The target is a bacterial 4-hydroxy-2-ketovalerate aldolase.

Target sequence: MKNIPTILECTLRDGSYEIDFQFSKKQTSDICKALDTAGFELIEVGHGVGLGASEKNIGVALETDEVYMEAAANNVKNGKWGMFAIPGIAEKHHLDIASDYDMDFIRIGSTIEDFPKSSEFIDKAKSLSMMTCVNFMKSYTSKPEKLAIASSAAFEMGVDVVYVVDSAGGMLPNEVKNYVEAIKAENTNAIVGFHGHNNLGLGIGNALAALNAGASIIDTSLQGFGRSAGNTTTEQMLGCLARMGIEGKIDPIVVMDIGEELIKPLIEKRGLTSLDTVSGISLFHSSYMPTIHDMSVKYRVDPRLLIVSVCSEDIVNANAELVEKHAKLIAEENNKKGAWKPSYKNYFINEQASL

Starting minibinder sequence: GFDWGLMGDLVAAKTVEGRVERANDILDGVDAMGDDPDDRRKKSIILFYLLMLSKKFRARNPSPQMDDIVQKIADVLEEVES

The predicted pose of the binder on its target:
């Protein structure tokens, strides 16, 4: 009997980045019901940055967190639903509110370095009987053995699932394999998930590498709807499982209809963008893209070269000082060769910007 | 068991003095734990994490005090794993 991996459907959370966090109550309700009826076991909803983000003006969502919770609670009848949180943005009282709506799971985003600060938030989630996941954001910024240490600590704190997270969409299949294997080697019975992005077209390939290495949960989104170049595509992941002879209860044709009817109309961009590809190449996180835009305009430099240059020095923190330093260096080289002239008009697609 | 809040306090400390103090608090917590095989595994997890974080902080804040605490953590870890 082949193991059937669990899909965590994150369209309603990660996908919210694509529309500046503007999912309505009705859209959330309709999509939750459609996914639940289709047989998805784990459905993630809410603000892309997580609980409390609207309250702190980190992208203001169309609905409150409570409205998203109500929509999920009323429409996810057979599956489990949950939300994302970054401790410091989210506070322990947000978990109390979510518990009032019977939220089943919480996904806690942290870097390996900051993760120990999450311990009280984790204790709170466990006291409320939530399944607790930790998403080690930008997993590729540490070696596999360091992620394994952090994962062991997470399990000692009572975390149920740890995630390898390809925040920039730049990981390769062998790298994903190595991270999953390192966690499993130190924690034989570990439940490991993979959260991918598609900047290099490897969302599916990396998901398959994770499963082959012993991961059991894969994050996906309908149409790949998600931050940056999008997530591992739900419809395609189901297609891959079918080609592998791994059949669950979810009918891929039903899911293709859901994607075409409910998500496809929200998609404004077509094809890939060169900035998304360069972000994958450089392990660049799209949260810094506004700074790249501002400095590329200010200094008249190619934003793709700016991303490459910045990330050659620091892939973790593309702060304004660092970005400006590299923009000046590129501008100096351009003075020897002439100012940069764009080859086409639409280099930037505003993620997390108002429409 | 071990209070992981102590590790959170370490991460929050932004000065060399604060980091050294918080690291010693963690080492005291480890010293107070038992010595059965399960306890020794937990000690190893804590000490590896403490060592990793302390080396990272030292790289950004080099000092003789950070060199000393990193070595002290490494010595305790070696003893636990012996």

All structures and all changes in binding described here were predicted by computation, and none was confirmed by measurement.

## Step 1: M7I/L53E/R60I

The triple mutant M7I/L53E/R60I ranked far lower than the starting design. Originally, Met7 in the binder's first helix rested against target Pro116. In its third helix, Leu53 lay against target Glu113, with which Arg60 formed a salt bridge. The mutant could not be placed reliably on the target. Removing a positive charge and adding a negative one beside Glu113 may have caused repulsion, but the three mutations could not be judged separately.

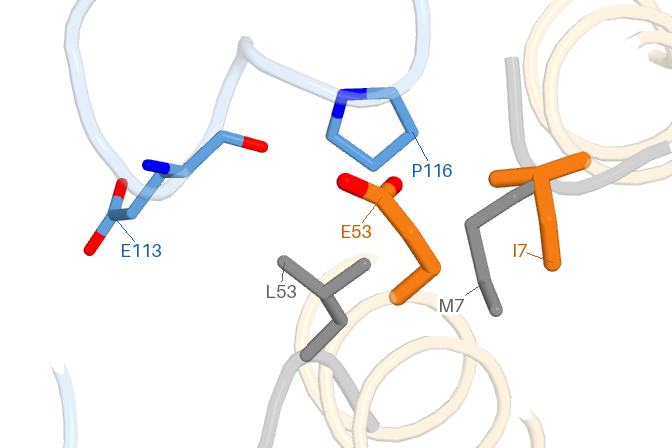
M7I and L53E near target Glu113 and Pro116, with old side chains in gray, new ones in orange and target residues in blue. In every panel, a dashed line is a polar contact in that particular model; some don't hold up in repeat predictions, and the text doesn't count them.

## Step 2: G5N/G8S/M52V

G5N/G8S/M52V was predicted to diminish binding greatly. In the first helix, Gly5 had grazed target Ser119, and Gly8 had grazed Pro116 and Lys117. Met52, in the third helix, had touched target Ile112 and Lys146. The mutant bound in another orientation: Asn5 had no stable partner, Ser8 brushed target Glu145 and Ile149, and Val52 met Ala153 and Glu156. Crowding at a former glycine, or valine's shorter reach, could have upset the original fit.

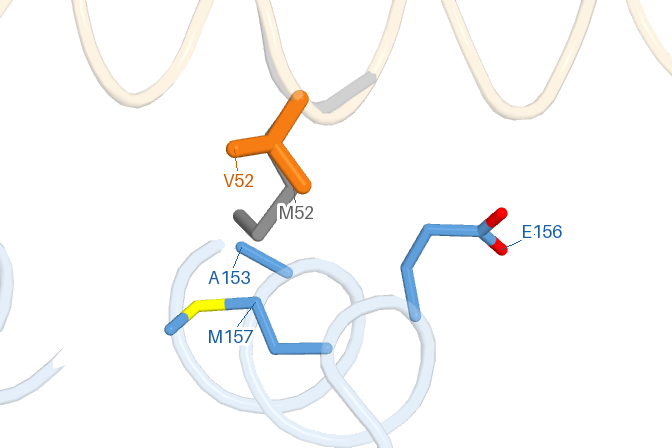
M52V near target Ala153, Glu156 and Met157, with the old binder superimposed on the new pose.

## Step 3: M7F

With M7F alone, predicted affinity was much lower. Met7 had lain against target Pro116, whereas the mutant had no dependable binding mode. Both side chains are hydrophobic, so shape was the likely issue: methionine can bend around a proline ring in ways that a rigid aromatic group cannot.

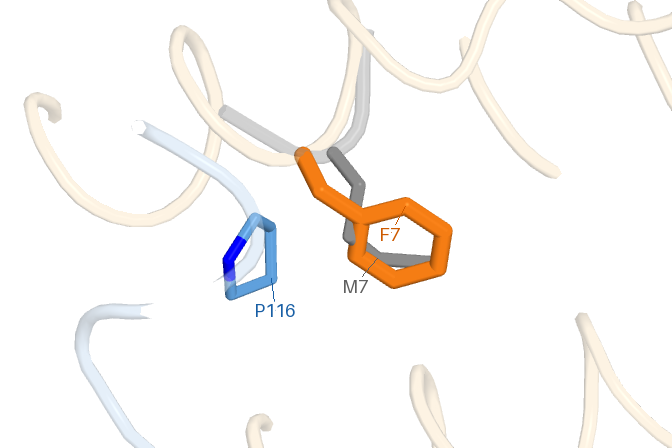
M7F beside target Pro116, with the variant superimposed on the earlier design's pose.

## Step 4: K14E

K14E left the ranking essentially unchanged. Position 14 lay in a binder loop, where neither lysine nor glutamate made lasting contact with the target, which probably explained why a charge reversal mattered so little. The starting design remained the current lead.

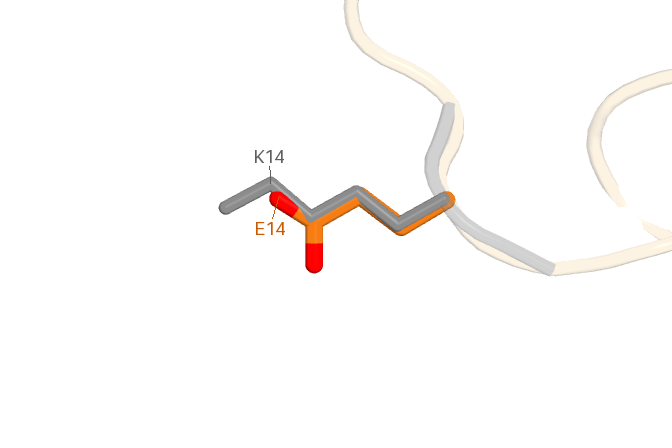
K14E, with no target residue close enough to be shown.

## Step 5: R41V/M52R/K56N

R41V/M52R/K56N, all in the third helix, was predicted to destabilize the complex severely. Binder Arg41 had formed a salt bridge with target Glu156 and a hydrogen bond to the Glu186 backbone, while Lys56 had paired with target Glu113. In the mutant's different pose, Val41 made no persistent contact. Arg52 left the Ile112 and Lys146 patch for Ala153 and Met157 and paired with Glu156, which Asn56 also touched. A new salt bridge evidently did not compensate for losing the original arrangement.

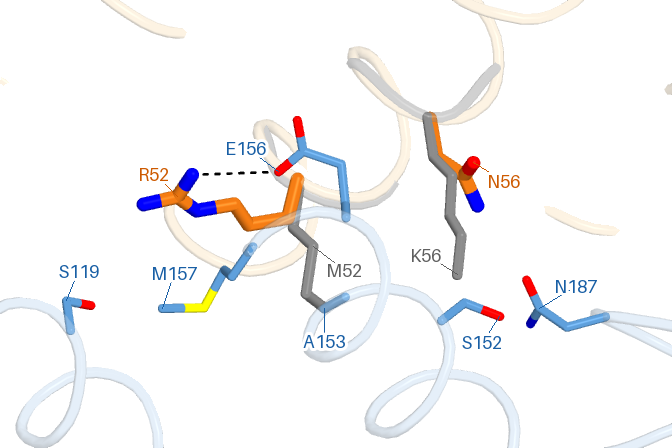
M52R and K56N near target Ala153, Glu156 and Met157, with the old binder superimposed on the new pose.

## Step 6: R41L/K42M/R60K

The variant R41L/K42M/R60K ranked far below the current lead. Binder Arg41 and its neighbor Lys42 had both engaged target Glu156, and Arg60 had paired with Glu113. The binder now sat differently, with Leu41 just reaching target Lys117 and neither Met42 nor Lys60 finding a steady partner. Two neutral side chains plausibly suited acidic Glu156 less well than two basic ones.

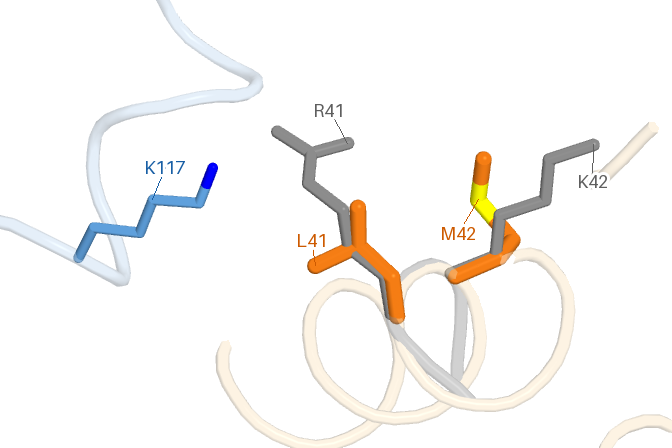
R41L and K42M with target Lys117, the old binder being superimposed on the new pose.

## Step 7: G5Q/A12S/V70I

G5Q/A12S/V70I was predicted to boost binding, and it became the current lead. Where Gly5 had only skimmed target Ser119, Gln5 hydrogen-bonded to it and leaned against Glu120. Glutamine's long side chain and polar amide suited this hydrophilic patch. Binder Ser12 gained a faint contact with target Lys117 that alanine had lacked, while position 70, in the fourth helix, stayed off the interface. Gln5 was the likeliest contributor, although it was not tested alone.

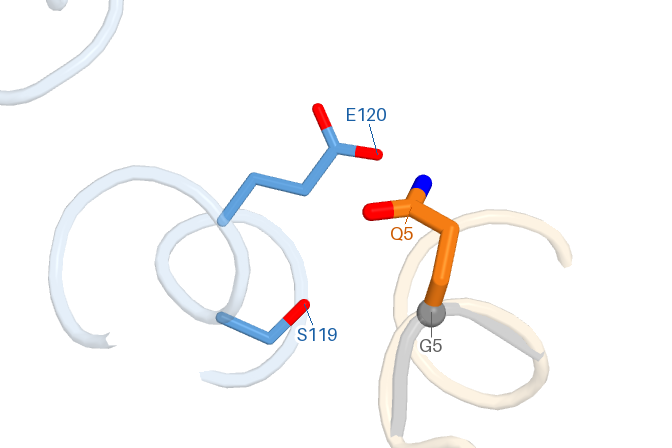
G5Q beside target Ser119 and Glu120.

## Step 8: K56D

K56D was predicted to stabilize the complex, and it was carried forward with the previous three mutations. Binder Lys56 had formed a salt bridge with target Glu113, whereas Asp56 formed one with target Lys146. Position 56 could thus reach partners of either charge, and pairing with the lysine appeared more favorable. Binder Met52 also gained contact with target Ile149, while Arg41 lost hydrogen bonds to Asn187 and the Glu186 backbone, apparently an affordable loss.

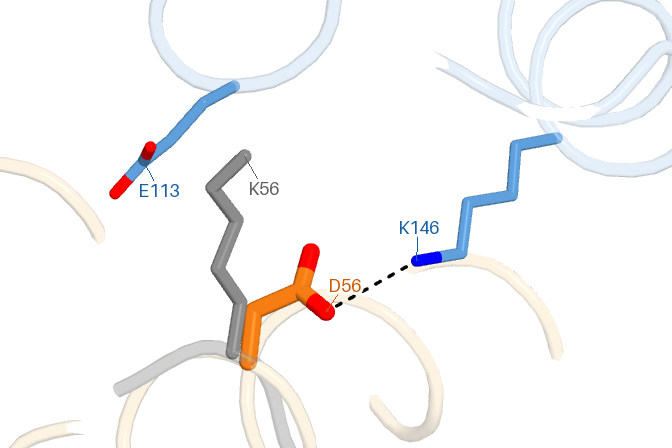
K56D with target Glu113 and Lys146.

## Step 9: Q5N/M7Q/A23S

Predicted affinity fell sharply with Q5N/M7Q/A23S. Binder Asn5 kept the interactions with target Ser119 and Glu120, Gln7 still touched Pro116, and position 23, in the second helix, remained off the interface. Binder Lys42 lost its contact with target Glu156, but the contacts hardly explained so large a drop. Polar glutamine may have been a poorer partner than methionine for the nonpolar proline ring.

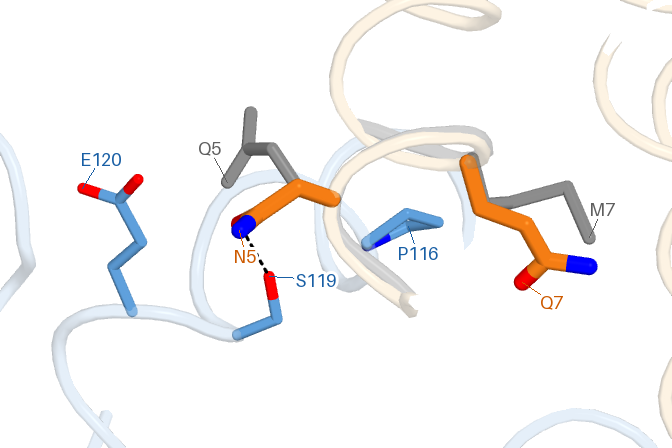
Q5N and M7Q near target Pro116, Ser119 and Glu120.

## Step 10: Q5I/S12A/D56F

Q5I/S12A/D56F ranked much lower than the current lead. The binder shifted, and none of the new residues held a steady contact. Gone were the hydrogen bond to target Ser119, the light touch on Lys117 and the salt bridge with Lys146, none of which had an equivalent from the nonpolar replacements. Binder Met52 also left target Ile149, and Arg60 parted from Glu113. These polar patches seemed to need polar partners.

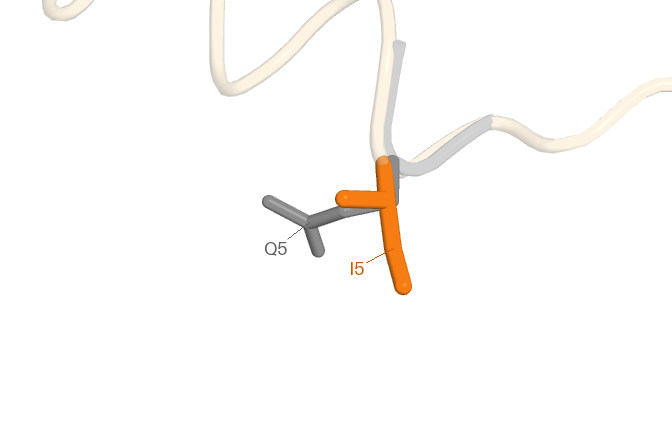
Q5I, with the old binder superimposed on the new pose and no target residue near enough to be shown.

## Step 11: W4Y

For W4Y, predicted affinity was lower. Trp4, in the binder's first helix, had covered target Ala153 and Met157, but Tyr4 reached only Met157. The smaller ring probably buried less of this hydrophobic patch.

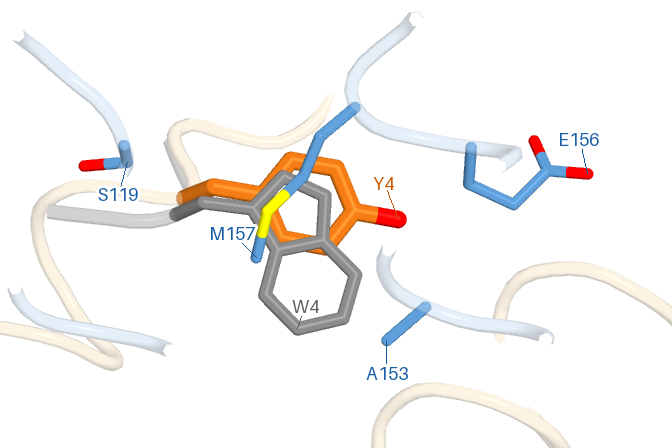
W4Y near target Ala153 and Met157.

## Step 12: W4G

W4G was predicted to diminish binding drastically. Without the indole against target Ala153 and Met157, the binder adopted another pose, in which Gly4 merely brushed target Ile149. The order of tryptophan, then tyrosine, then glycine suggested that a broad nonpolar surface here helped anchor the binder.

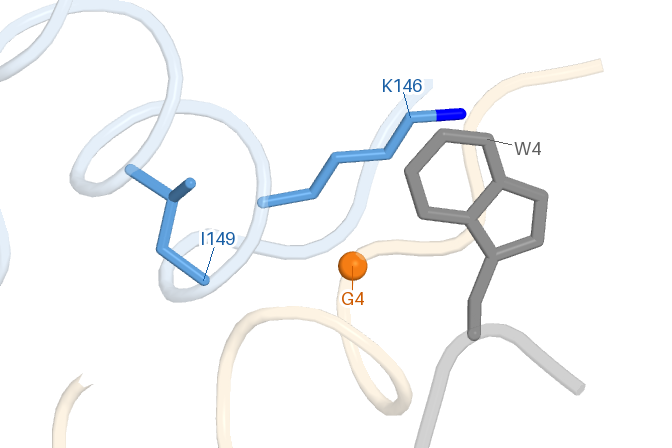
W4G near target Lys146 and Ile149, with the old binder superimposed on the new pose.

## Step 13: G8M

G8M ranked far lower than the current lead. Binder Gly8 had sat lightly against target Pro116 and Lys117, and with methionine no convincing complex emerged. A glycine with few contacts can still matter by letting two helices approach closely, and here there was probably no room for a long side chain.

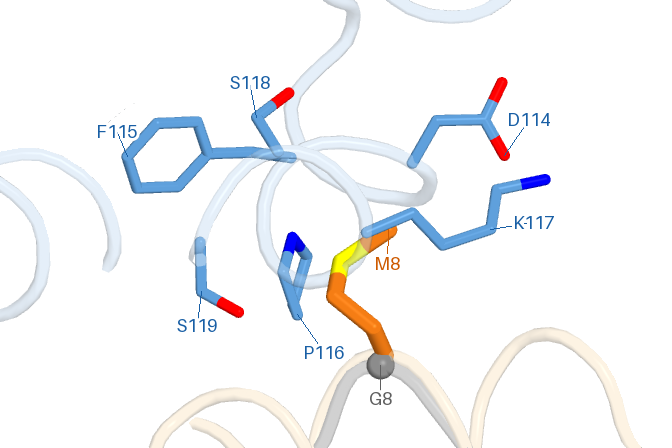
G8M near target Pro116 and Lys117, with the variant superimposed on the earlier design's pose.

## Step 14: R60K

R60K made no appreciable difference to predicted affinity, and the current lead kept Arg60. Lys60 did not maintain arginine's salt bridge with target Glu113, so that pair apparently contributed little, at least while the positive charge remained. This pointed to positions 41 and 42 as the likelier cause of the loss in step 6, although the background had since changed.

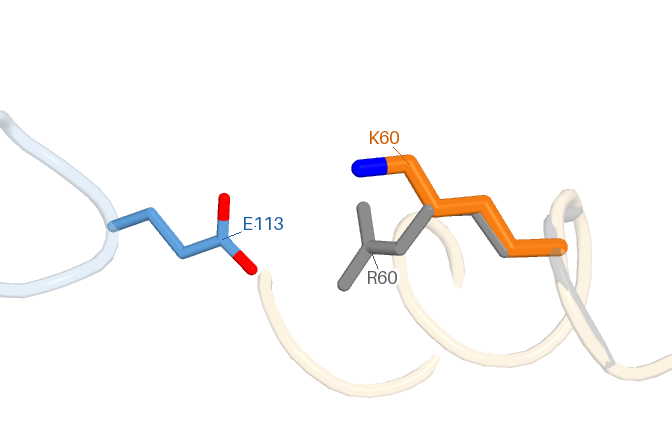
R60K near target Glu113.

## Step 15: G8A/M52L/D56M

G8A/M52L/D56M was predicted to destabilize the complex greatly. Ala8 brushed target Ile149 instead of Pro116 and Lys117. Leu52 moved from the Lys146 and Ile149 patch to Ala153, Glu156 and Met157, and Met56 lay against Ser152 and Glu156 with no salt bridge to Lys146. Binder Gln5 lost its hydrogen bond to target Ser119, and Arg41 and Lys42 lost Glu156. Crowding at position 8, branching at 52 or the missing charge at 56 could each have contributed.

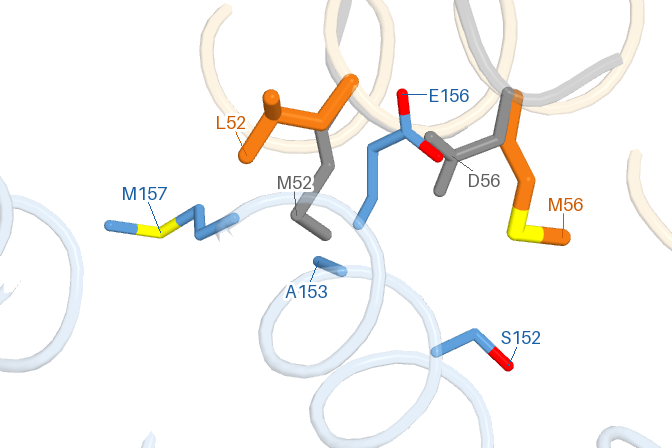
M52L and D56M near target Ser152, Ala153, Glu156 and Met157, with the old binder superimposed on the new pose.

## The final design and the target's preferences

The best design came from step 8 and carried G5Q/A12S/K56D/V70I. It ranked far higher than the starting design, and its interface was predicted with confidence.

Final sequence: GFDWQLMGDLVSAKTVEGRVERANDILDGVDAMGDDPDDRRKKSIILFYLLMLSKDFRARNPSPQMDDIIQKIADVLEEVES

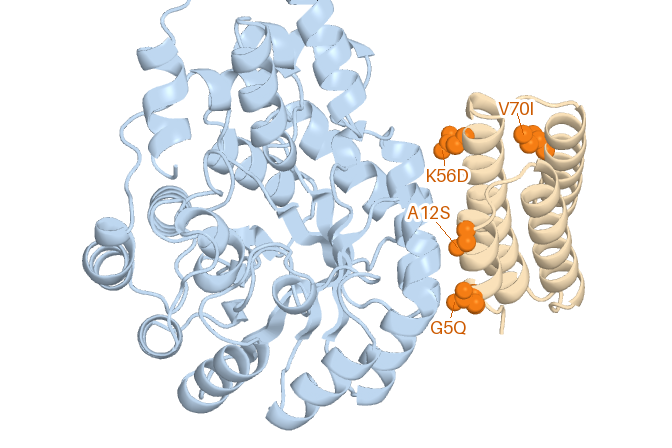
The final complex, with the target in pale blue, the binder in pale orange and the side chains that differ from the start as orange spheres.

The predictions favored a largely hydrophobic center supplied by the binder's first and third helices. Position 4 was best served by tryptophan over target Ala153 and Met157, position 7 by flexible methionine against Pro116, and position 8 by glycine. Met52 lay against target Lys146 and Ile149, and was only ever replaced alongside other mutations.

Binder Val11, Ile45, Phe48 and Tyr49 completed this center but were never varied. Tyr49 reached across target Phe115, Pro116, Ile149, Ala150 and Ala153 and hydrogen-bonded to the Ile112 backbone.

Around the center, the predictions favored matched polar partners: aspartate at 56 for target Lys146 and, on evidence from combined mutations, glutamine at 5 for Ser119 and Glu120 and basic residues at 41 and 42 for Glu156. Binder positions 14 and 60 tolerated the single mutations tried. The changes to avoid were a smaller side chain at 4, an aromatic ring at 7, bulk at 8 and, less certainly, nonpolar replacements for those polar partners.